Side-chain replacements in a nanobody against a Peptococcus DUF503 protein

The target was a DUF503 domain-containing protein from Peptococcus.

Target sequence: MTLFYLELQGTLPMAESLKEKRMPLESLKASLKRHYNVSVLEVGDRDKWQVALIGIAGLAGSDAQADRSMDDIINHADLNWPGDIRVQDRIFLL

Starting nanobody, numbered sequentially along the chain: QVQLQESGGGLVAAGGSLRLSCAASGNISRAKAVGWYRQAPGKERELVASITRGDNTTYADSVKGRFTISRDNAKNTVYLAMASLKPEDTAVYYCAAVYRPPGASLLYSFGVEEYWGQGTQVTVSS

Predicted starting complex, target first:
Amino acid sequence: MTLFYLELQGTLPMAESLKEKRMPLESLKASLKRHYNVSVLEVGDRDKWQVALIGIAGLAGSDAQADRSMDDIINHADLNWPGDIRVQDRIFLL
Amino acid sequence: QVQLQESGGGLVAAGGSLRLSCAASGNISRAKAVGWYRQAPGKERELVASITRGDNTTYADSVKGRFTISRDNAKNTVYLAMASLKPEDTAVYYCAAVYRPPGASLLYSFGVEEYWGQGTQVTVSS
């Protein structure tokens, strides 16, 4: 059993307000929760319009399954974020 | 370079419907996202709806249940179907698309390129 943590930075160069950040952020969080068995939170840069730090935590049956899950989650976030996605951290917590 | 052209705006009575179109000169299926924004005189710009390359959709609370964004890759066009229109929906509506630069990847991402249409007026009379 593996507990994993994935931290993504999502940029939004088009955003001109916190509302314009909150809309795609909440949509991505909902999409991640729908497709994956994970908890999703904004973990930093809450006051910045053009960047969100997104923390994602989940369980897997093994380290290999956790790596595959994190790869799938990263690809999903990239397809479903209107800006750039960068991996800040990916770690096993057990 | 991508050029976007909005169409379908006009004058409509409250409760009516319109469908906006955003035709792209570039391949719209490669866009990371396409969105509709609106701006009324004296008001801040508002993101109305967006659709990502992965088909995740986003809507402003003020339009949920009344507006639907969709993409037709064969026609290289994104639509905003607007129903149950209200006078407060009166604005210039802009289409915007976001692309990853050529040669960029998750390992070497260098931001995004954004393109905007010139806008189409929607006027809803009471």

Binding was never measured; every structure and outcome described here is a computed prediction.

The first step combined Gly54Ser in the binder's CDR2 with Val112Asn in CDR3. The variant's predicted grip on the target was far looser than that of the starting design, which remained the baseline. Gly54 had formed a backbone-to-backbone hydrogen bond with target Leu79, and Val112 had rested against target Pro13 and Gly83. The variant could not be placed reliably on the target, so its contacts were unknown. A side chain at 54 may have crowded a close backbone approach, or a polar amide at 112 may have suited its nonpolar neighbors poorly.

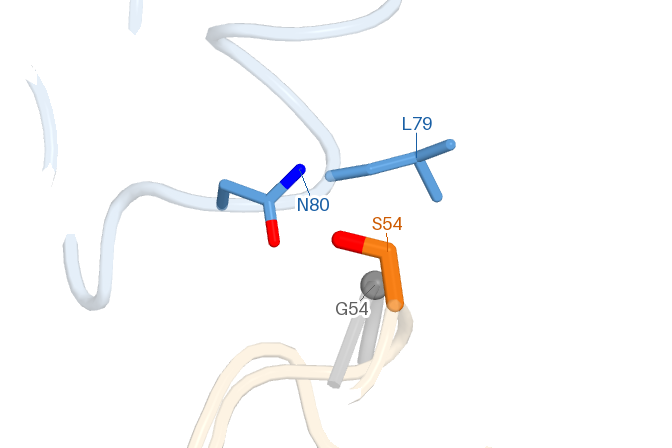
Gly54Ser laid onto the earlier pose beside Leu79 and Asn80, with the old residue in gray, the new one in orange and target residues in blue. Each close-up shows one of several predicted models, with close polar atoms joined by dashes; the text counts only contacts that most of the models share.

Introducing Asn56Ile in CDR2 gave a predicted improvement in binding. Asn56 had hydrogen-bonded to target Ser27 and, through its backbone, to target Asn80, against which it also packed. Isoleucine kept that packing and reached target Ser31. The hydrogen bonds at 56 disappeared, as did those from binder Thr52 to the target's Leu79 backbone and from the binder's Thr57 backbone to target Ser27. Hydrogen bonds at an interface must repay the cost of shedding water, and a nonpolar side chain lying against these helical and loop residues was apparently worth more. This variant became the baseline.

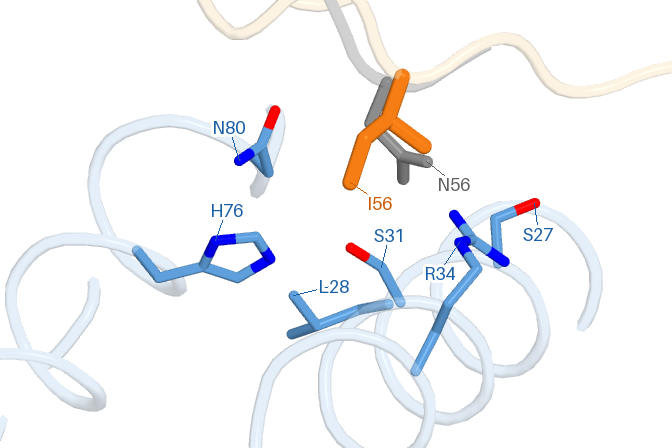
Asn56Ile with target Ser27, Ser31, His76 and Asn80.

The modelled effect of Gly54Ala together with Ser109Glu in CDR3 was severely detrimental, and the baseline stood. No dependable arrangement of the complex emerged. Alanine added only a methyl group where the binder's backbone met target Leu79, but even that restricts the turns a loop can make. Ser109 had only grazed target Asp84 and Arg86, and a glutamate there could have been repelled by the aspartate. Either replacement might have been responsible.

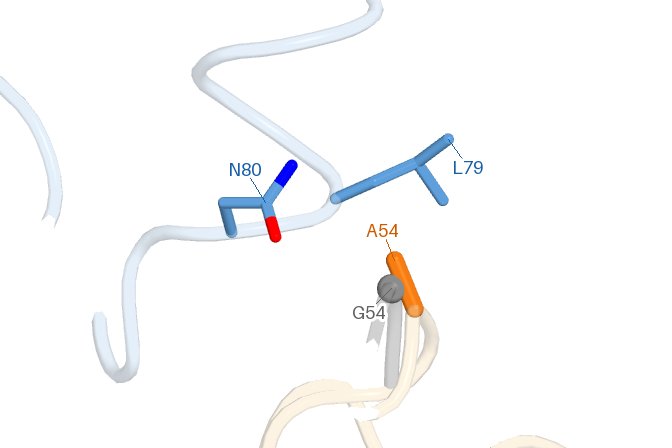
Gly54Ala beside target Leu79 and Asn80.

The sequence containing Gly54Phe and, in CDR3, Tyr108Leu was predicted to bind far more loosely and was set aside. Its position on the target was again uncertain. Tyr108 had made no lasting contact with the target, whereas Gly54 lay directly against the backbone of target Leu79. An aromatic ring in that narrow space was the likelier problem, although the tyrosine may have helped to shape CDR3.

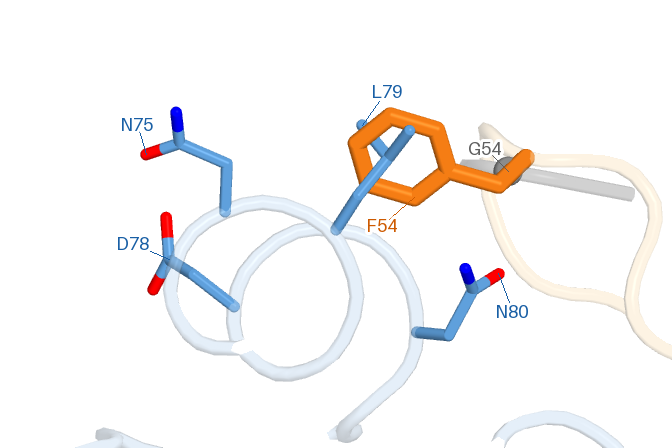
Gly54Phe laid onto the earlier pose near target Asp78, Leu79 and Asn80.

With Thr58Val in CDR2 and Val112Leu in CDR3, the computed grip was much looser than the baseline's, and neither was kept. Valine has nearly the shape of threonine and still touched target Met23, but without a hydroxyl it could not hydrogen-bond to target Ser27. Leu112 kept the contacts with target Pro13 and Gly83 and extended to Asp84. Elsewhere, binder Arg45 lost its salt bridge to target Glu20 and binder Ile56 left target Ser31. Binder Arg100 gained a salt bridge to target Asp84, and the backbone of binder Leu47 bonded to Glu20. The missing hydroxyl or the longer side chain at 112 could have unsettled the fit.

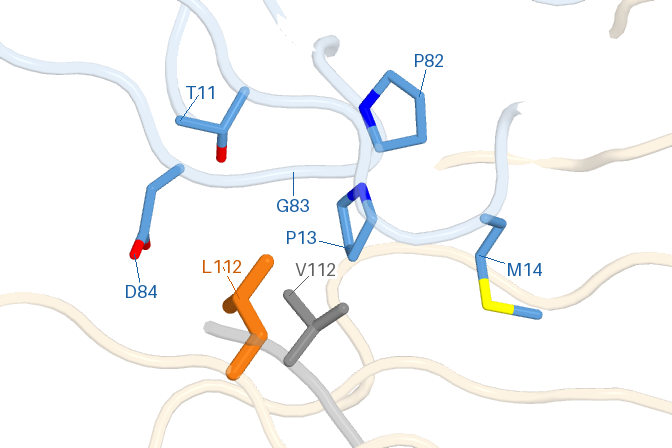
Val112Leu among target Pro13, Met14, Gly83 and Asp84.

Introducing Leu107Tyr alone in CDR3 produced a steep decline in predicted binding, so the baseline was unchanged. Leu107 had had no persistent contact with the target. The tyrosine packed against Val87 in a target strand, and the backbone of binder Leu47 gained a hydrogen bond to target Glu20. These added contacts did not explain the decline.

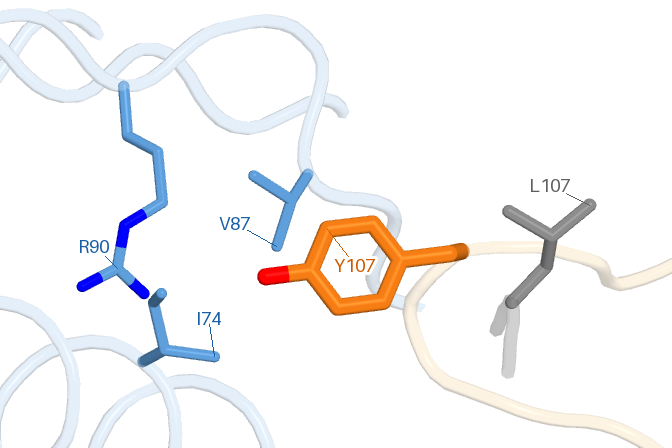
Leu107Tyr with target Ile74, Val87 and Arg90, the old binder laid onto the new pose.

The effect of Pro101Lys and Leu106Pro, both in CDR3, was computed to be favorable, and the pair entered the baseline. Neither position held a steady contact with the target in the previous baseline or in the variant, so the interface offered no direct explanation. Proline restricts the backbone, and removing one while adding another may have changed the loop's preferred shape. The two contributions could not be separated.

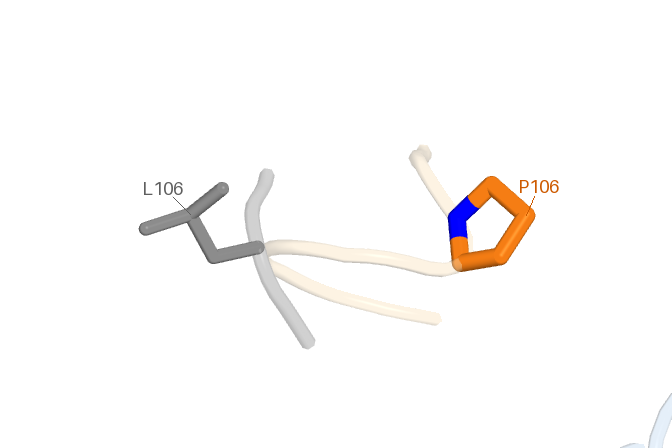
Leu106Pro, with the old binder laid onto the new pose and no target residue near enough to draw.

The sequence containing Glu114Thr in CDR3 was predicted to bind about as tightly as the baseline and was not adopted. Both glutamate and threonine packed against target Met14. That contact seemed to need only some side-chain carbon beside the methionine, with little role for the negative charge.

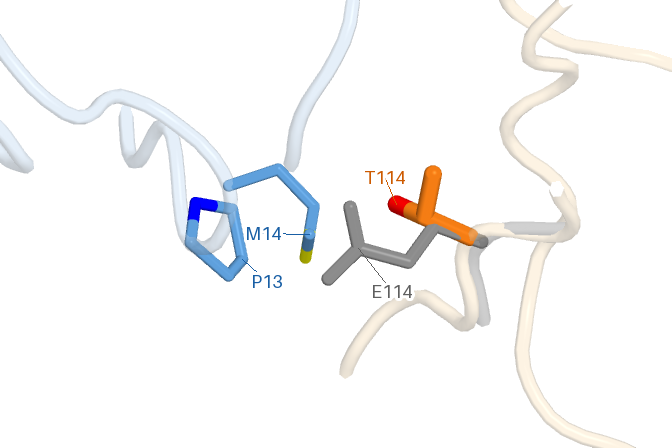
Glu114Thr beside target Pro13 and Met14.

The variant with Lys32Met in CDR1 and Val98Leu in CDR3 had a far looser modelled grip and was dropped. Lys32 had formed a salt bridge with target Asp78 and hydrogen-bonded to the backbone of target Asp78 and Gly83. Methionine, similar in length but uncharged, kept only the packing on Gly83. Leu98 spread from target Met14 onto Pro13 and Pro82. Meanwhile, the salt bridges from binder Arg45 to target Glu20 and from binder Glu46 to target Lys19 broke, binder Val112 left Gly83, and binder Leu47 gained contact with Glu20. Losing the lysine's amino group was a plausible cause, but the larger leucine could also have displaced the binder.

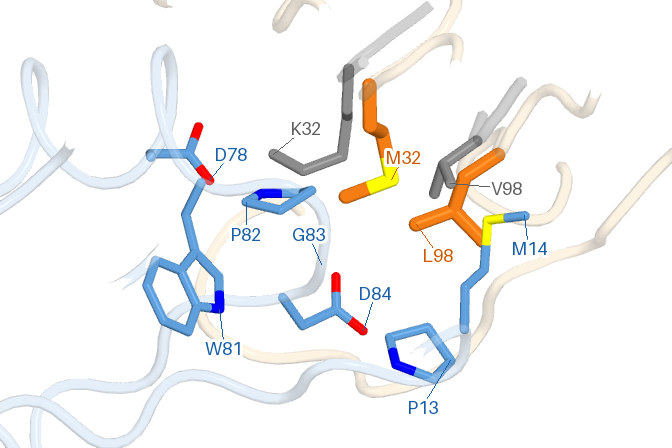
Lys32Met and Val98Leu with target Pro13, Met14, Asp78, Pro82 and Gly83.

Introducing Leu107Tyr again, now alongside Lys101 and Pro106, brought essentially no shift in predicted binding, and the baseline stayed as it was. Where leucine had made no steady contact, tyrosine packed on target Val87 and hydrogen-bonded to target Arg90. Binder Pro106 also settled against target Ile74 and Ile85 and paired its backbone with that of Val87. The replacement that had been so costly earlier was tolerated here, perhaps because the altered loop presented the ring differently. The wider interface alone brought no gain.

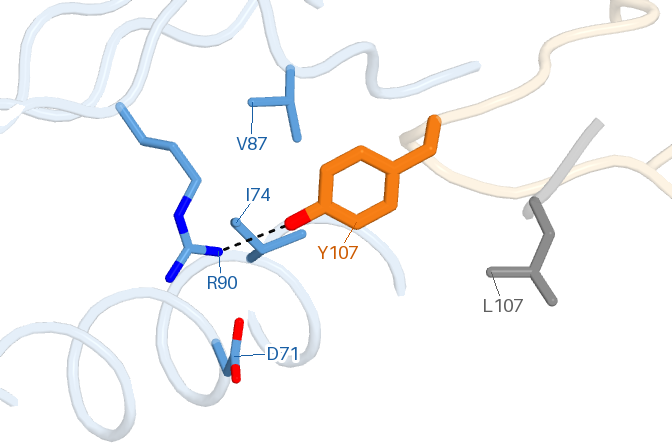
Leu107Tyr near target Asp71, Ile74, Val87 and Arg90, the old binder laid onto the new pose.

The predicted effect of Lys32Thr with Gly54Asn was strongly detrimental, and both were discarded. The model gave no trustworthy placement for this variant. Threonine is short and uncharged, so it could not have reproduced the lysine's salt bridge to target Asp78, while asparagine added bulk beside target Leu79. Either could have accounted for the loss.

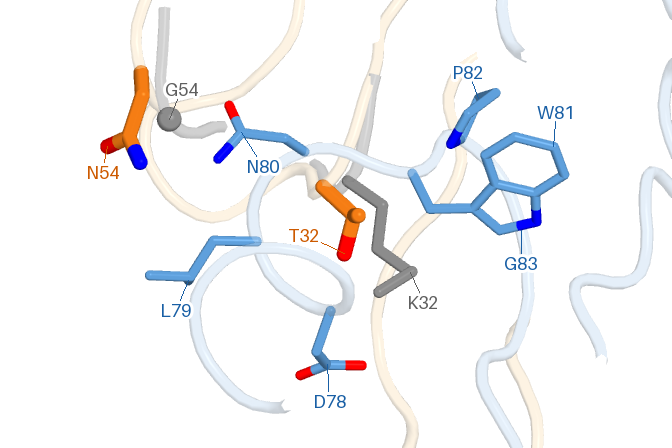
Lys32Thr and Gly54Asn along the target stretch from Asp78 to Gly83.

The sequence containing Arg53Asp and Tyr59Phe, both in CDR2, bound more loosely in the prediction and did not replace the baseline. Asp53 packed on target Leu79 as arginine had, and added a backbone-to-backbone hydrogen bond with it. Position 59 only brushed target Met23 with either ring, and binder Glu114 gained contact with target Pro13. Nothing in these contacts accounted for the decline.

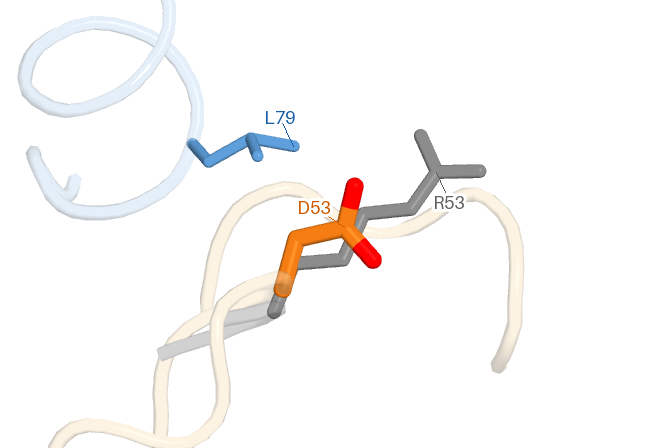
Arg53Asp beside target Leu79.

The Ser105Thr variant's computed grip was looser than the baseline's, and it was not carried forward. Neither residue at this CDR3 position stayed in touch with the target, and the only contact change was a new hydrogen bond from the backbone of binder Ser109 to target Arg86. The cause was unclear, though a branched side chain might have disturbed the loop next to Pro106.

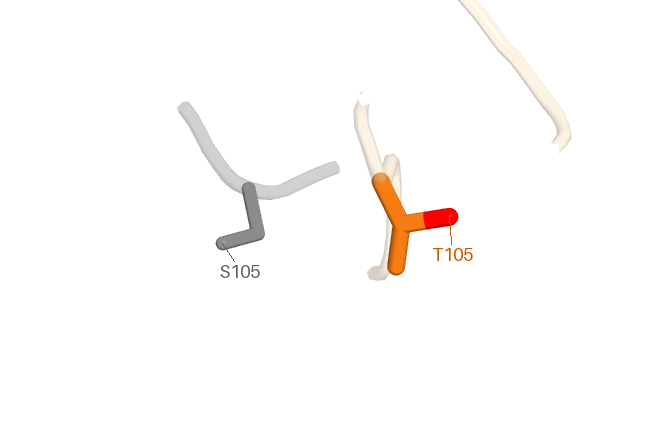
Ser105Thr, with the old binder laid onto the new pose and no target residue within drawing range.

Introducing Tyr59Ala in CDR2 and Gly111Ser in CDR3 led to a decline in modelled binding, leaving the baseline in place. Position 59 remained at the fringe of target Met23, and Ser111 hydrogen-bonded to target Asp84, as the glycine's backbone had done. However, binder Thr58 lost both its packing on target Met23 and its hydrogen bond to target Ser27. New packing of binder Lys32 on target Pro82 and binder Ala60 on Met23 evidently did not compensate. The ring at 59 may have been supporting its neighbor, although the serine could not be ruled out.

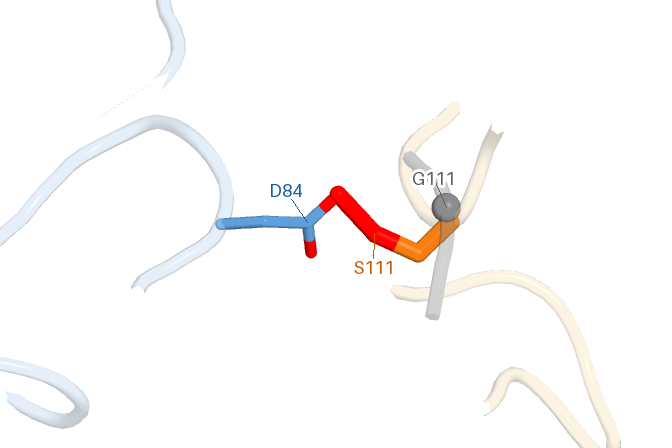
Gly111Ser beside target Asp84.

The effect of Thr58Met was predicted to be detrimental, and threonine was retained. Methionine covered more of the target helix, touching Met23, Pro24 and Ser27, but gave up the hydrogen bond to Ser27, and binder Ile56 lost its contact with target Ser31. The variant containing Val58 had lost the same interactions. Together they suggested that the hydroxyl at 58 helped to seat CDR2 on this helix in a way that extra nonpolar surface could not.

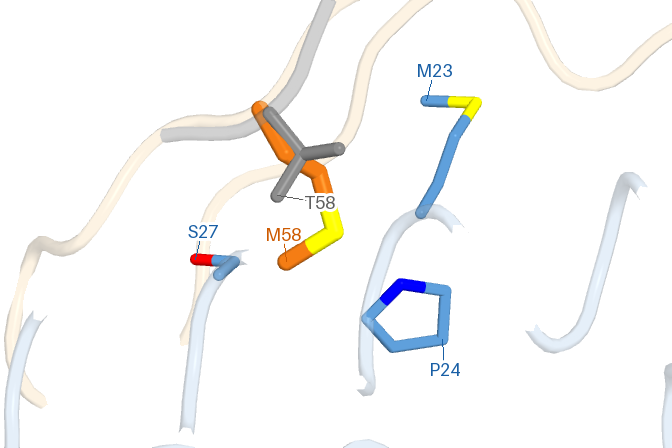
Thr58Met against target Met23, Pro24 and Ser27.

The sequence containing Arg53Glu and Leu107Tyr was predicted to bind more tightly and became the baseline. Glu53 kept the packing on target Leu79 and added a backbone-to-backbone hydrogen bond with it. Tyr107 packed on target Ile74 and Val87, where leucine had made no steady contact. Binder Pro106 came to rest on target Ile74 and Ile85, and binder Arg100 gained a hydrogen bond to the backbone of target Asp78. Since Tyr107 alone had been neutral on the same baseline, Glu53 appeared to make the difference, at least in the tyrosine's company. Asp53 had made the same contacts in a poorer variant, so neither the negative charge nor the backbone bond was a sufficient explanation.

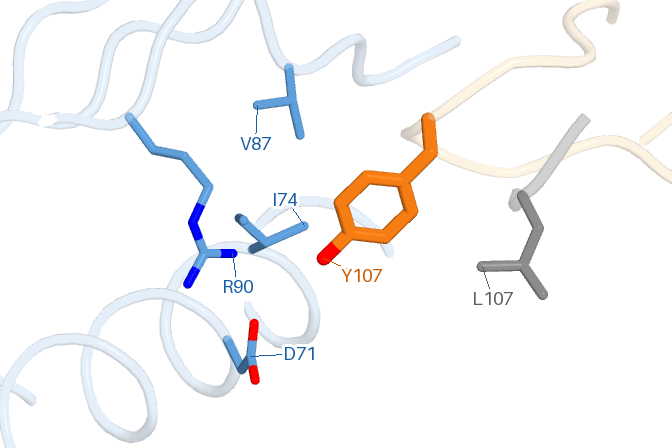
Leu107Tyr with target Asp71, Ile74, Val87 and Arg90, the old binder laid onto the new pose.

With Gly54Pro and Gly111Leu, the predicted grip was far looser, and the baseline held. The complex had no reliable geometry. Both glycines had bonded through their backbones, Gly54 to target Leu79 and Asn80 and Gly111 to target Asp84. Proline lacks a backbone NH and forces its own turn, while leucine adds considerable bulk, so either could have prevented these close approaches.

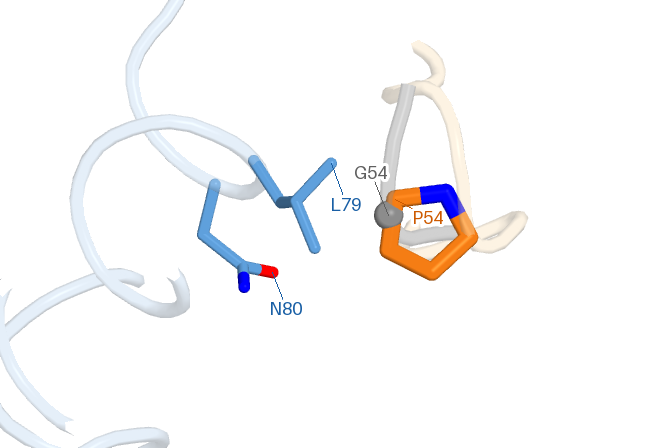
Gly54Pro beside target Leu79 and Asn80.

The best design overall carried Arg53Glu, Asn56Ile, Pro101Lys, Leu106Pro and Leu107Tyr. It was predicted to bind far better than the starting nanobody, with a confidently modelled interface.

Final sequence: QVQLQESGGGLVAAGGSLRLSCAASGNISRAKAVGWYRQAPGKERELVASITEGDITTYADSVKGRFTISRDNAKNTVYLAMASLKPEDTAVYYCAAVYRKPGASPYYSFGVEEYWGQGTQVTVSS

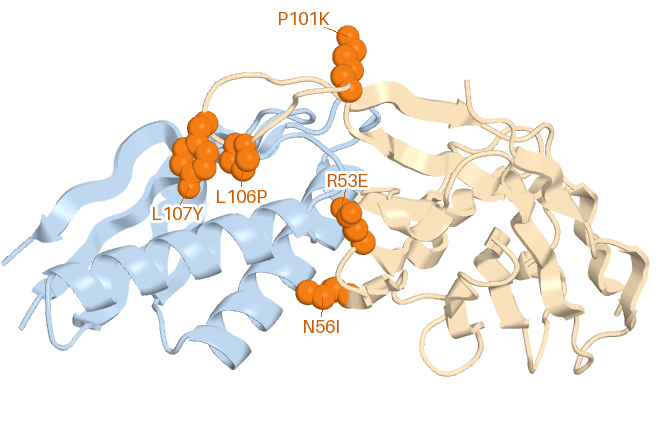
The final complex, with the target in pale blue, the binder in pale orange and side chains that differ from the start as orange spheres.

The predictions favored a binder that fitted closely around the target stretch from Asp78 to Asp84. Binder Lys32 and Arg100 supplied positive charge to Asp78, while Glu53, Gly54 and Gly111 made backbone hydrogen bonds. Gly54 looked especially worth keeping: every variant that replaced it lost a reliable placement, though each also carried a second replacement. Against the target helix bearing Met23, Ser27 and Ser31, the preference was for nonpolar isoleucine at binder position 56 and the small, hydroxyl-bearing threonine at 58. In CDR3, Pro106 and Tyr107 covered the target's nonpolar Ile74, Ile85 and Val87, but the tyrosine was favored only together with Lys101, Pro106 and Glu53.

Target Met14 was enclosed by binder Tyr37, Val98, Trp116 and position 114, where glutamate and threonine served about equally. Nearby, framework Arg45 paired with target Glu16 and Glu20, and framework Glu46 with target Lys19. On the evidence of paired replacements only, the predictions argued against removing the charge at binder position 32, enlarging Val98, Gly111 or Val112, and changing Tyr59. They also gave no reason to pursue added contacts for their own sake, since several variants touched more of the target without any predicted gain.